# Side-chain choices in a minibinder against odorant binding protein 4

The target was odorant binding protein 4 from Mirini: MDTHFGLLIASLAILHTANAVINKDYLEKVVTAKDKCLKEFNVDDSVVEDFIVRYNKPQSESGKCMVACYMEERGMMKDGKTITEQVMLDNQEKWIAATHVNMGKEVIDTCDKEVPNEKNDKCDLAVDYMMCLVKRGDEAGLPKMDVAQLKH

The starting design was a 75-residue minibinder: SKSYQEQFLDSLSEEELQQLAQNLKGLEVLRRRIRKEKDGDQKERLKKTLRNSIRDFTKLVRKLLRRFRRMKRRQ

A model of the two together, with the target as the first chain:
Amino acid sequence: MDTHFGLLIASLAILHTANAVINKDYLEKVVTAKDKCLKEFNVDDSVVEDFIVRYNKPQSESGKCMVACYMEERGMMKDGKTITEQVMLDNQEKWIAATHVNMGKEVIDTCDKEVPNEKNDKCDLAVDYMMCLVKRGDEAGLPKMDVAQLKH
Amino acid sequence: SKSYQEQFLDSLSEEELQQLAQNLKGLEVLRRRIRKEKDGDQKERLKKTLRNSIRDFTKLVRKLLRRFRRMKRRQ
């Protein structure tokens, strides 16, 4: 493909603005797991918005364990430990664009180093690990998940 | 009459257009981060991520172009 054609494709693709950044089937899995865990731990949905939008970790045991429940439901935590291979698969399933997948791999590598599997309390570990993914993902310039899509 | 480029874009599904657009947006984000990054090791990791992403985007575009060329030969 010559450079002129490639540049023209890039320009026109931008003009046909796409709104979806995340696979639809992935969003359904997130909502299902989130709602199950919110119900199980009797946690208000506002905790999710606080976590994602405001970077506020839940301080209650129930809020923290709701996050661990989510990771377990999604296969990203087992026996009190984060499962990197499953976090990587989750990341690959999430993004429509391979570029965002590759950016997410770098975020996961960073968070594996910053939040290692050294905590005895799975609920504390889950909160710290997921917050790292949210913060480092936002710093990396990955699109932020729309909280409104999570309520349906 | 529509140009070759316009005919190609018309052959793409909405999902495929979304893939192209989101890849281009991501590439621009990566270029900006690399430009701003002061730490040499992190900058090299970001450059590797950009190279991998350009390779993946090129593969996608080539796949869609091959499909488009086949469709045109059948007309």

The site had two parts. Binder helix 1 lay against the target's hydrophobic N-terminal segment, helix 3 mainly faced the target stretch from I96 to E106, and helix 2 spanned both, also reaching target A140 and G141. All structures and outcomes here were computed predictions, not experimental measurements.

## Helices 2 and 3 along the target's 96–106 stretch

The first mutant, T49R on binder helix 3, had far weaker predicted binding than the start. Threonine had rested against target N102 and M103, whereas arginine left no reliably placed complex. Its long, charged side chain probably did not fit so close to the target helix.

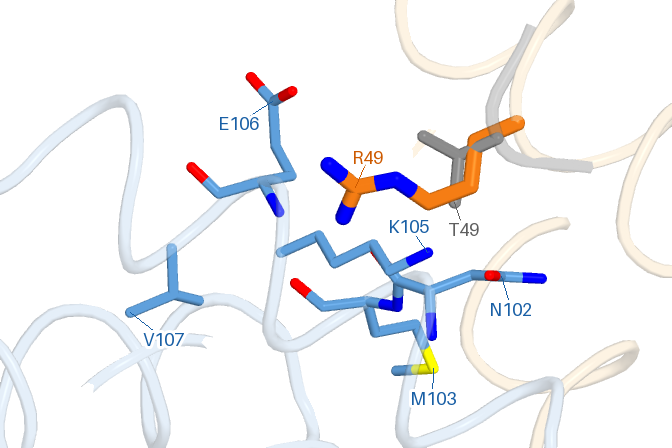
T49R overlaid on the earlier pose, with the old side chain gray, the new one orange, and target residues including N102, M103 and E106 blue. Dashes in these pictures mark polar contacts in a single prediction; the text follows the consensus of the predictions, so the two can differ.

Q19E, on helix 2, strengthened predicted binding and became the working design. Both glutamine and glutamate touched target I96, while binder F57 gained a contact with target M1. The substitution added negative charge with little change in shape, but no salt bridge appeared, and the local contacts did not explain the gain.

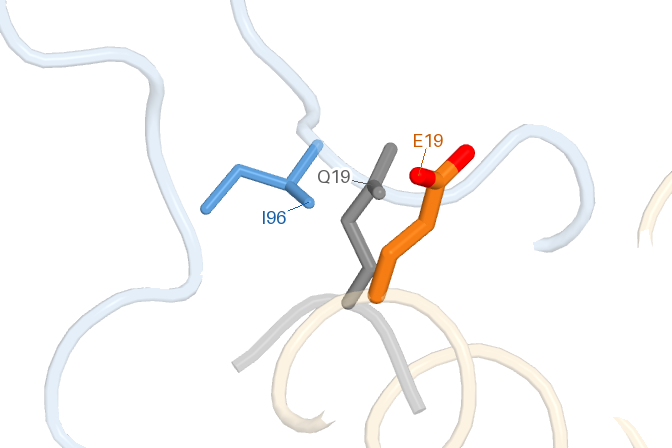
Q19E beside target I96.

Predicted binding was about the same with Q22W, which was not kept. Tryptophan preserved this helix 2 position's contacts with target V21 and H100, and hydrogen-bonded to the target backbone at A20 instead of A18. Binder F57 and V61 lost touch with target M1. There seemed to be room for a large ring, but no net reward.

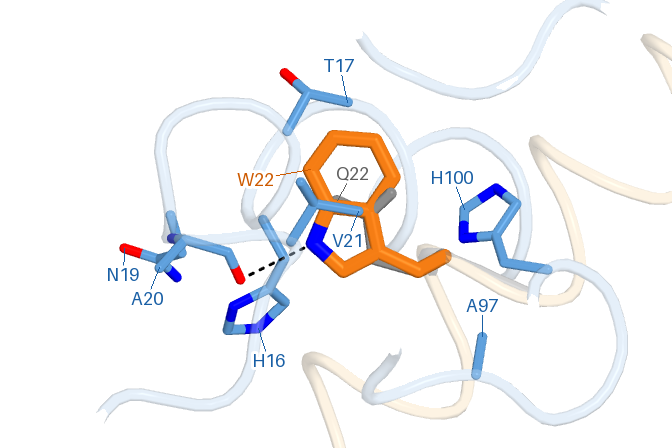
Q22W among target A20, V21 and H100.

V29A, farther along helix 2, also left predicted binding essentially unchanged, and valine stayed. Alanine still reached target G141 but not M103. Binder Q5 and Q18 picked up target L7 and A20, respectively, while F57 and V61 left target M1. Valine's extra bulk appeared dispensable.

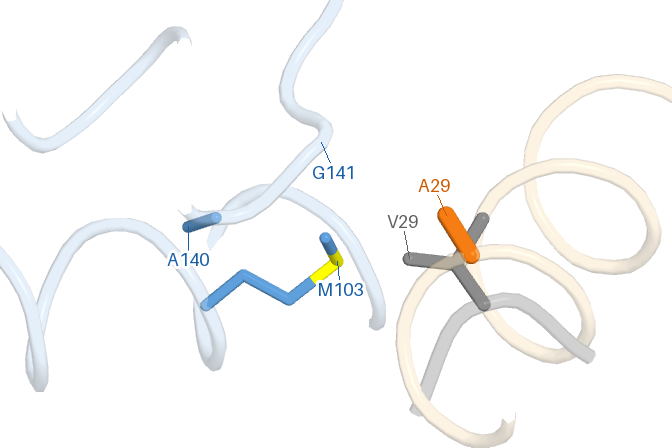
V29A near target M103, A140 and G141.

With T49N, predicted binding became far weaker. Threonine's fit against target N102 and M103 gave way to an uncertain binding arrangement. Since asparagine is neutral and much shorter than arginine, charge and length alone could not explain both results; threonine's compact, branched shape may have mattered.

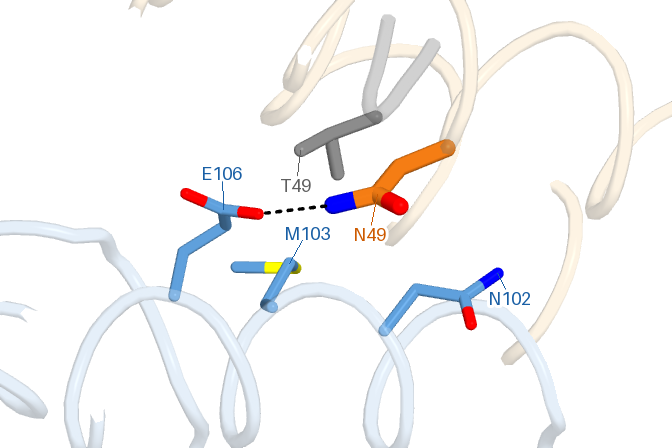
T49N facing target N102, M103 and E106.

The helix 3 substitution D56L gave stronger predicted binding and joined Q19E in the working design. Leucine kept the contact with target A98 but gave up aspartate's hydrogen bond to target N102, and binder F57 lost target M1. A nonpolar side chain plausibly suited the alanine surface better, because stripping water from a carboxylate can cost more than a hydrogen bond repays.

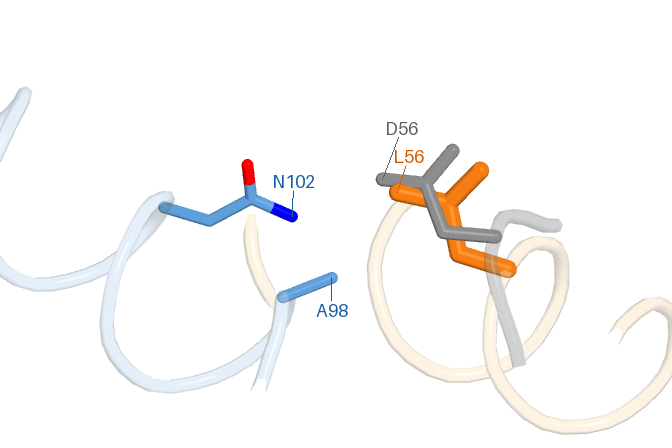
D56L beside target A98 and N102.

N23G, on binder helix 2, greatly weakened predicted binding. Asparagine had lain against target A97 and hydrogen-bonded to both the backbone and side chain of target T99. With glycine, which has no side chain to make those bonds and also tends to destabilize helices, no dependable placement emerged.

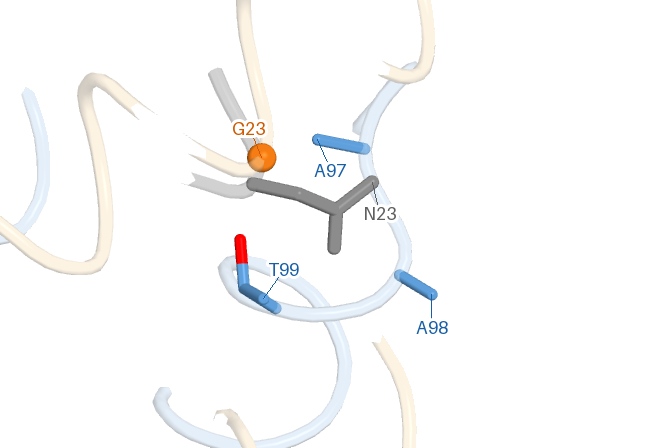
Binder N23G with target A97, A98 and T99.

## The hydrophobic face of helix 2

Predicted binding was weaker for L20F. Leucine had only grazed target I9, and phenylalanine found no lasting partner. Binder Q18 gained hydrogen bonds to the target backbone at N19 and A20, and target I96, which met binder Q22 in the working design, now met E19. The ring may have disturbed nearby packing, although the contacts gave no clear cause.

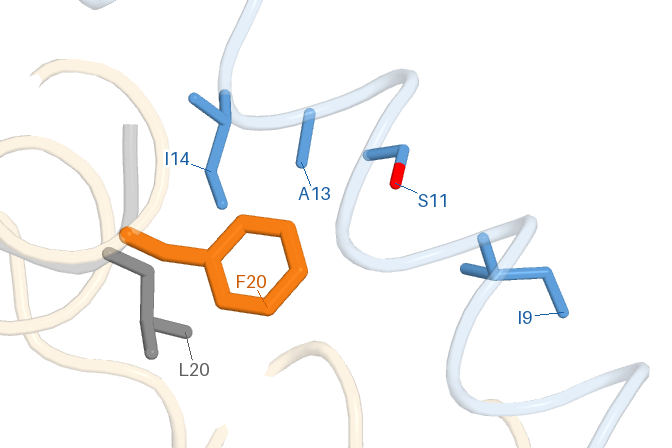
L20F near target I9, S11, A13 and I14.

L24M made little difference to predicted binding and was set aside. Methionine settled against target A10, which leucine had merely brushed, and target I96 again switched from binder Q22 to E19. A flexible hydrophobic side chain of similar size seemed an adequate replacement.

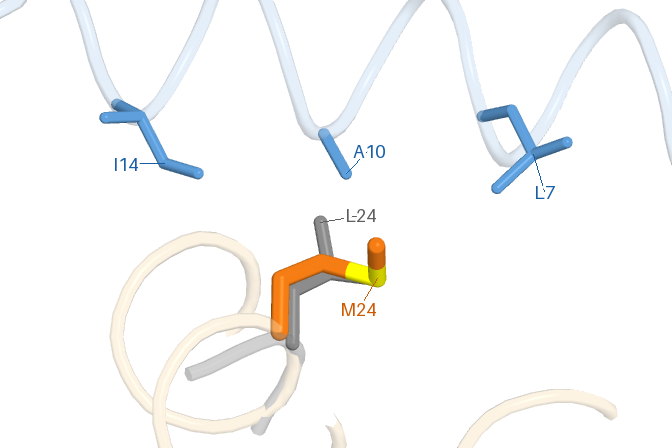
L24M near target L7, A10 and I14.

The L30S mutant was predicted to bind far more weakly. Leucine had pressed against target M103, and with serine the complex could not be modelled with confidence. The small polar group probably left that methionine poorly covered, a loss that mattered more here than at neighbouring binder position 29.

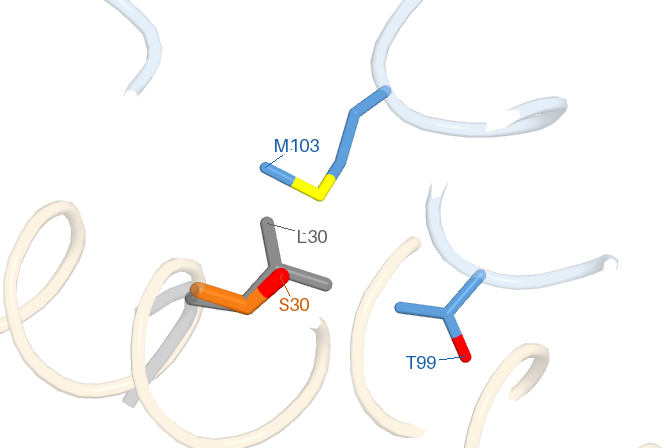
L30S overlaid on the earlier pose beside target T99 and M103.

## Around target V21 and T99

Binder N23M produced a large drop in predicted binding strength. Asparagine's contact with target A97 and hydrogen bonds to T99 were replaced by no convincing arrangement. Methionine favors helices, so this result pointed to the missing polar interactions more than to the flexibility that glycine had introduced.

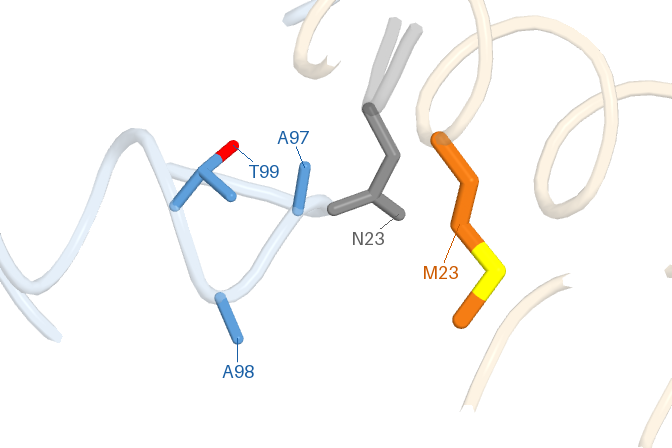
Binder N23M with target A97, A98 and T99.

Q22V made predicted binding far weaker. Glutamine had touched target V21, I96 and H100; valine kept V21 and I96 but traded H100 for A18 and A97 as the binder shifted. Despite new contacts elsewhere, binder N23 lost target A97 and its hydrogen bond to the T99 backbone, and binder L27 lost T99. Since tryptophan had been tolerated, valine's branching next to the helix backbone was a likelier cause than loss of the amide.

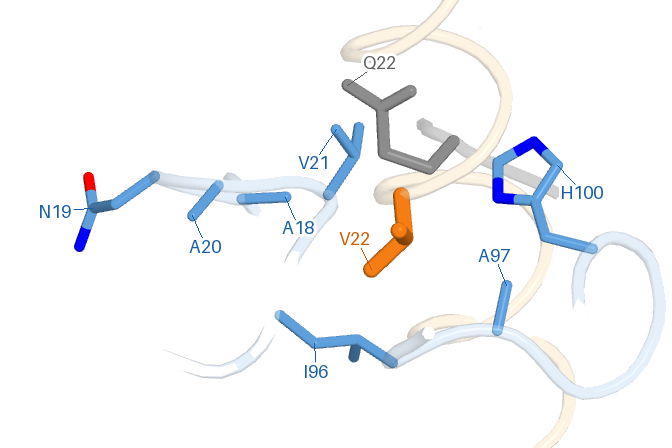
Q22V among target A18, V21, I96, A97 and H100.

Much weaker predicted binding followed L24E. Leucine had made only light contact with target A10, yet glutamate left the binder without a trustworthy position. Given that methionine had been accepted, the likely problem was a charge facing the target's hydrophobic N-terminal helix.

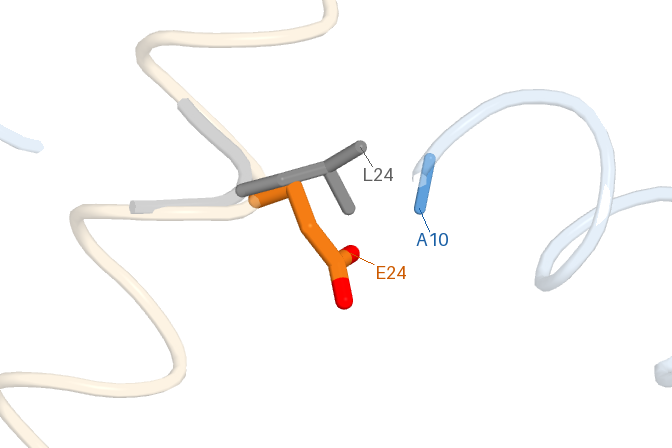
L24E overlaid on the earlier pose beside target A10.

For binder N23Q, predicted binding was again far weaker. Glutamine retains the amide that asparagine had presented to target T99, but no reliable complex resulted. One extra methylene probably carried that group out of hydrogen-bonding position.

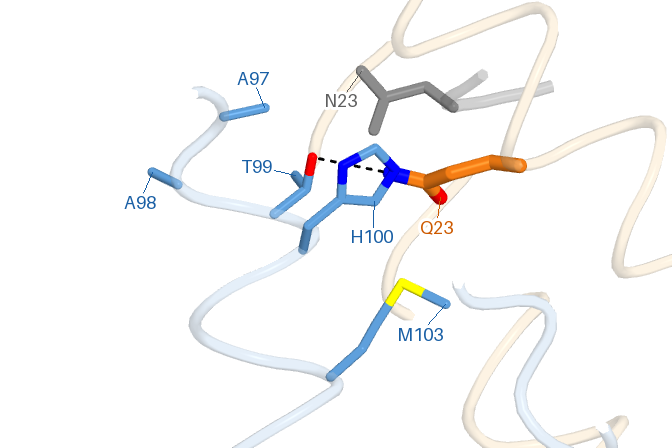
Binder N23Q near target A97, T99 and H100.

On helix 3, S53Q sharply weakened predicted binding. Serine had sat against target T99 and hydrogen-bonded to target N102, whereas the mutant's placement was uncertain. Glutamine can also form hydrogen bonds, so crowding was the more plausible explanation.

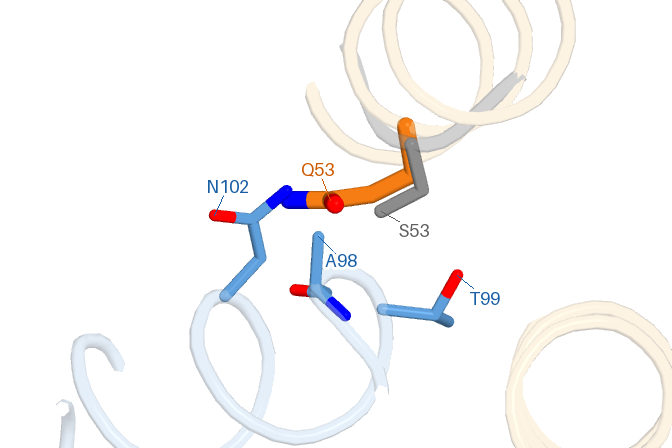
S53Q overlaid on the earlier pose with target A98, T99 and N102.

## The start of helix 2 and the target loops

E15Y made predicted binding stronger and was carried into the working design. Glutamate had had no consistent target partner, while tyrosine hydrogen-bonded to the target's N23 and leaned on its I96. Binder E19 also met I96, as Q22 released target I96 and H100. Tyrosine probably suited this mixed surface by offering both a nonpolar ring and a polar tip.

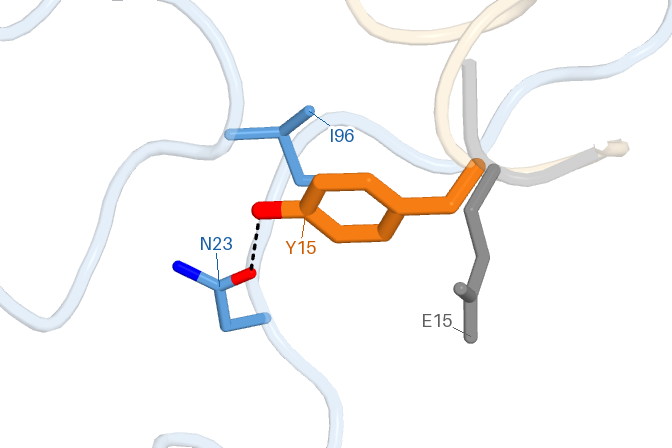
E15Y with target N23 and I96.

Against that working design, Q18M weakened predicted binding. Glutamine had contacted target A18 and A20, but methionine kept only A20, and distant binder R33 lost its hydrogen bond to the backbone of target A140. A polar amide may have suited this loop better.

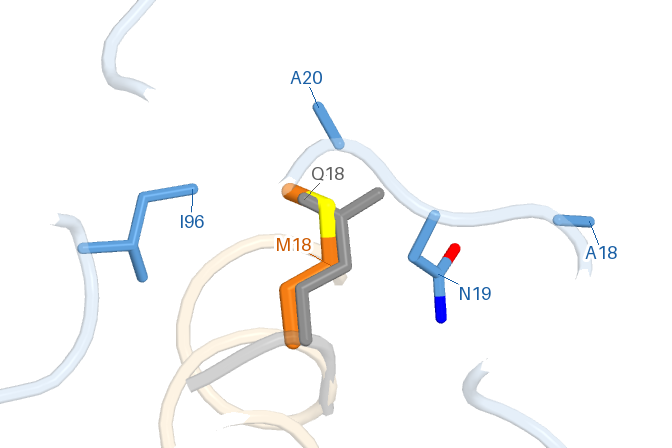
Q18M near target A18, N19, A20 and I96.

## The whole interface

The best design was E15Y/Q19E/D56L, with far stronger predicted binding than the start: SKSYQEQFLDSLSEYELQELAQNLKGLEVLRRRIRKEKDGDQKERLKKTLRNSIRLFTKLVRKLLRRFRRMKRRQ

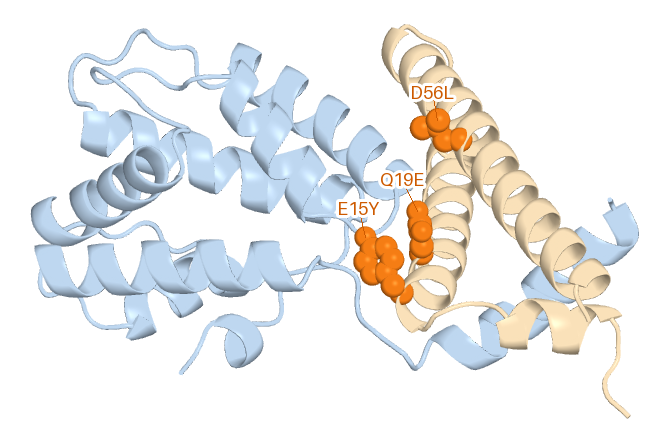
The final complex, with the target pale blue, the binder pale orange and the E15Y/Q19E/D56L side chains as orange spheres.

The predictions favored a close fit around target T99, N102 and M103. On the binder, that meant asparagine at 23 for hydrogen bonding, hydrophobic leucine at 30, and compact threonine and serine at 49 and 53. Around this core they preferred tyrosine at 15, glutamine at 18, glutamate at 19, leucine at 56, and leucine or methionine at 24. Position 22 tolerated tryptophan and position 29 alanine, without benefit.

The predictions argued against replacing binder N23, even with glutamine, and against enlarging positions 49 or 53. They also disfavored a negative charge at 24, a small polar residue at 30, valine at 22, phenylalanine at 20 and methionine at 18.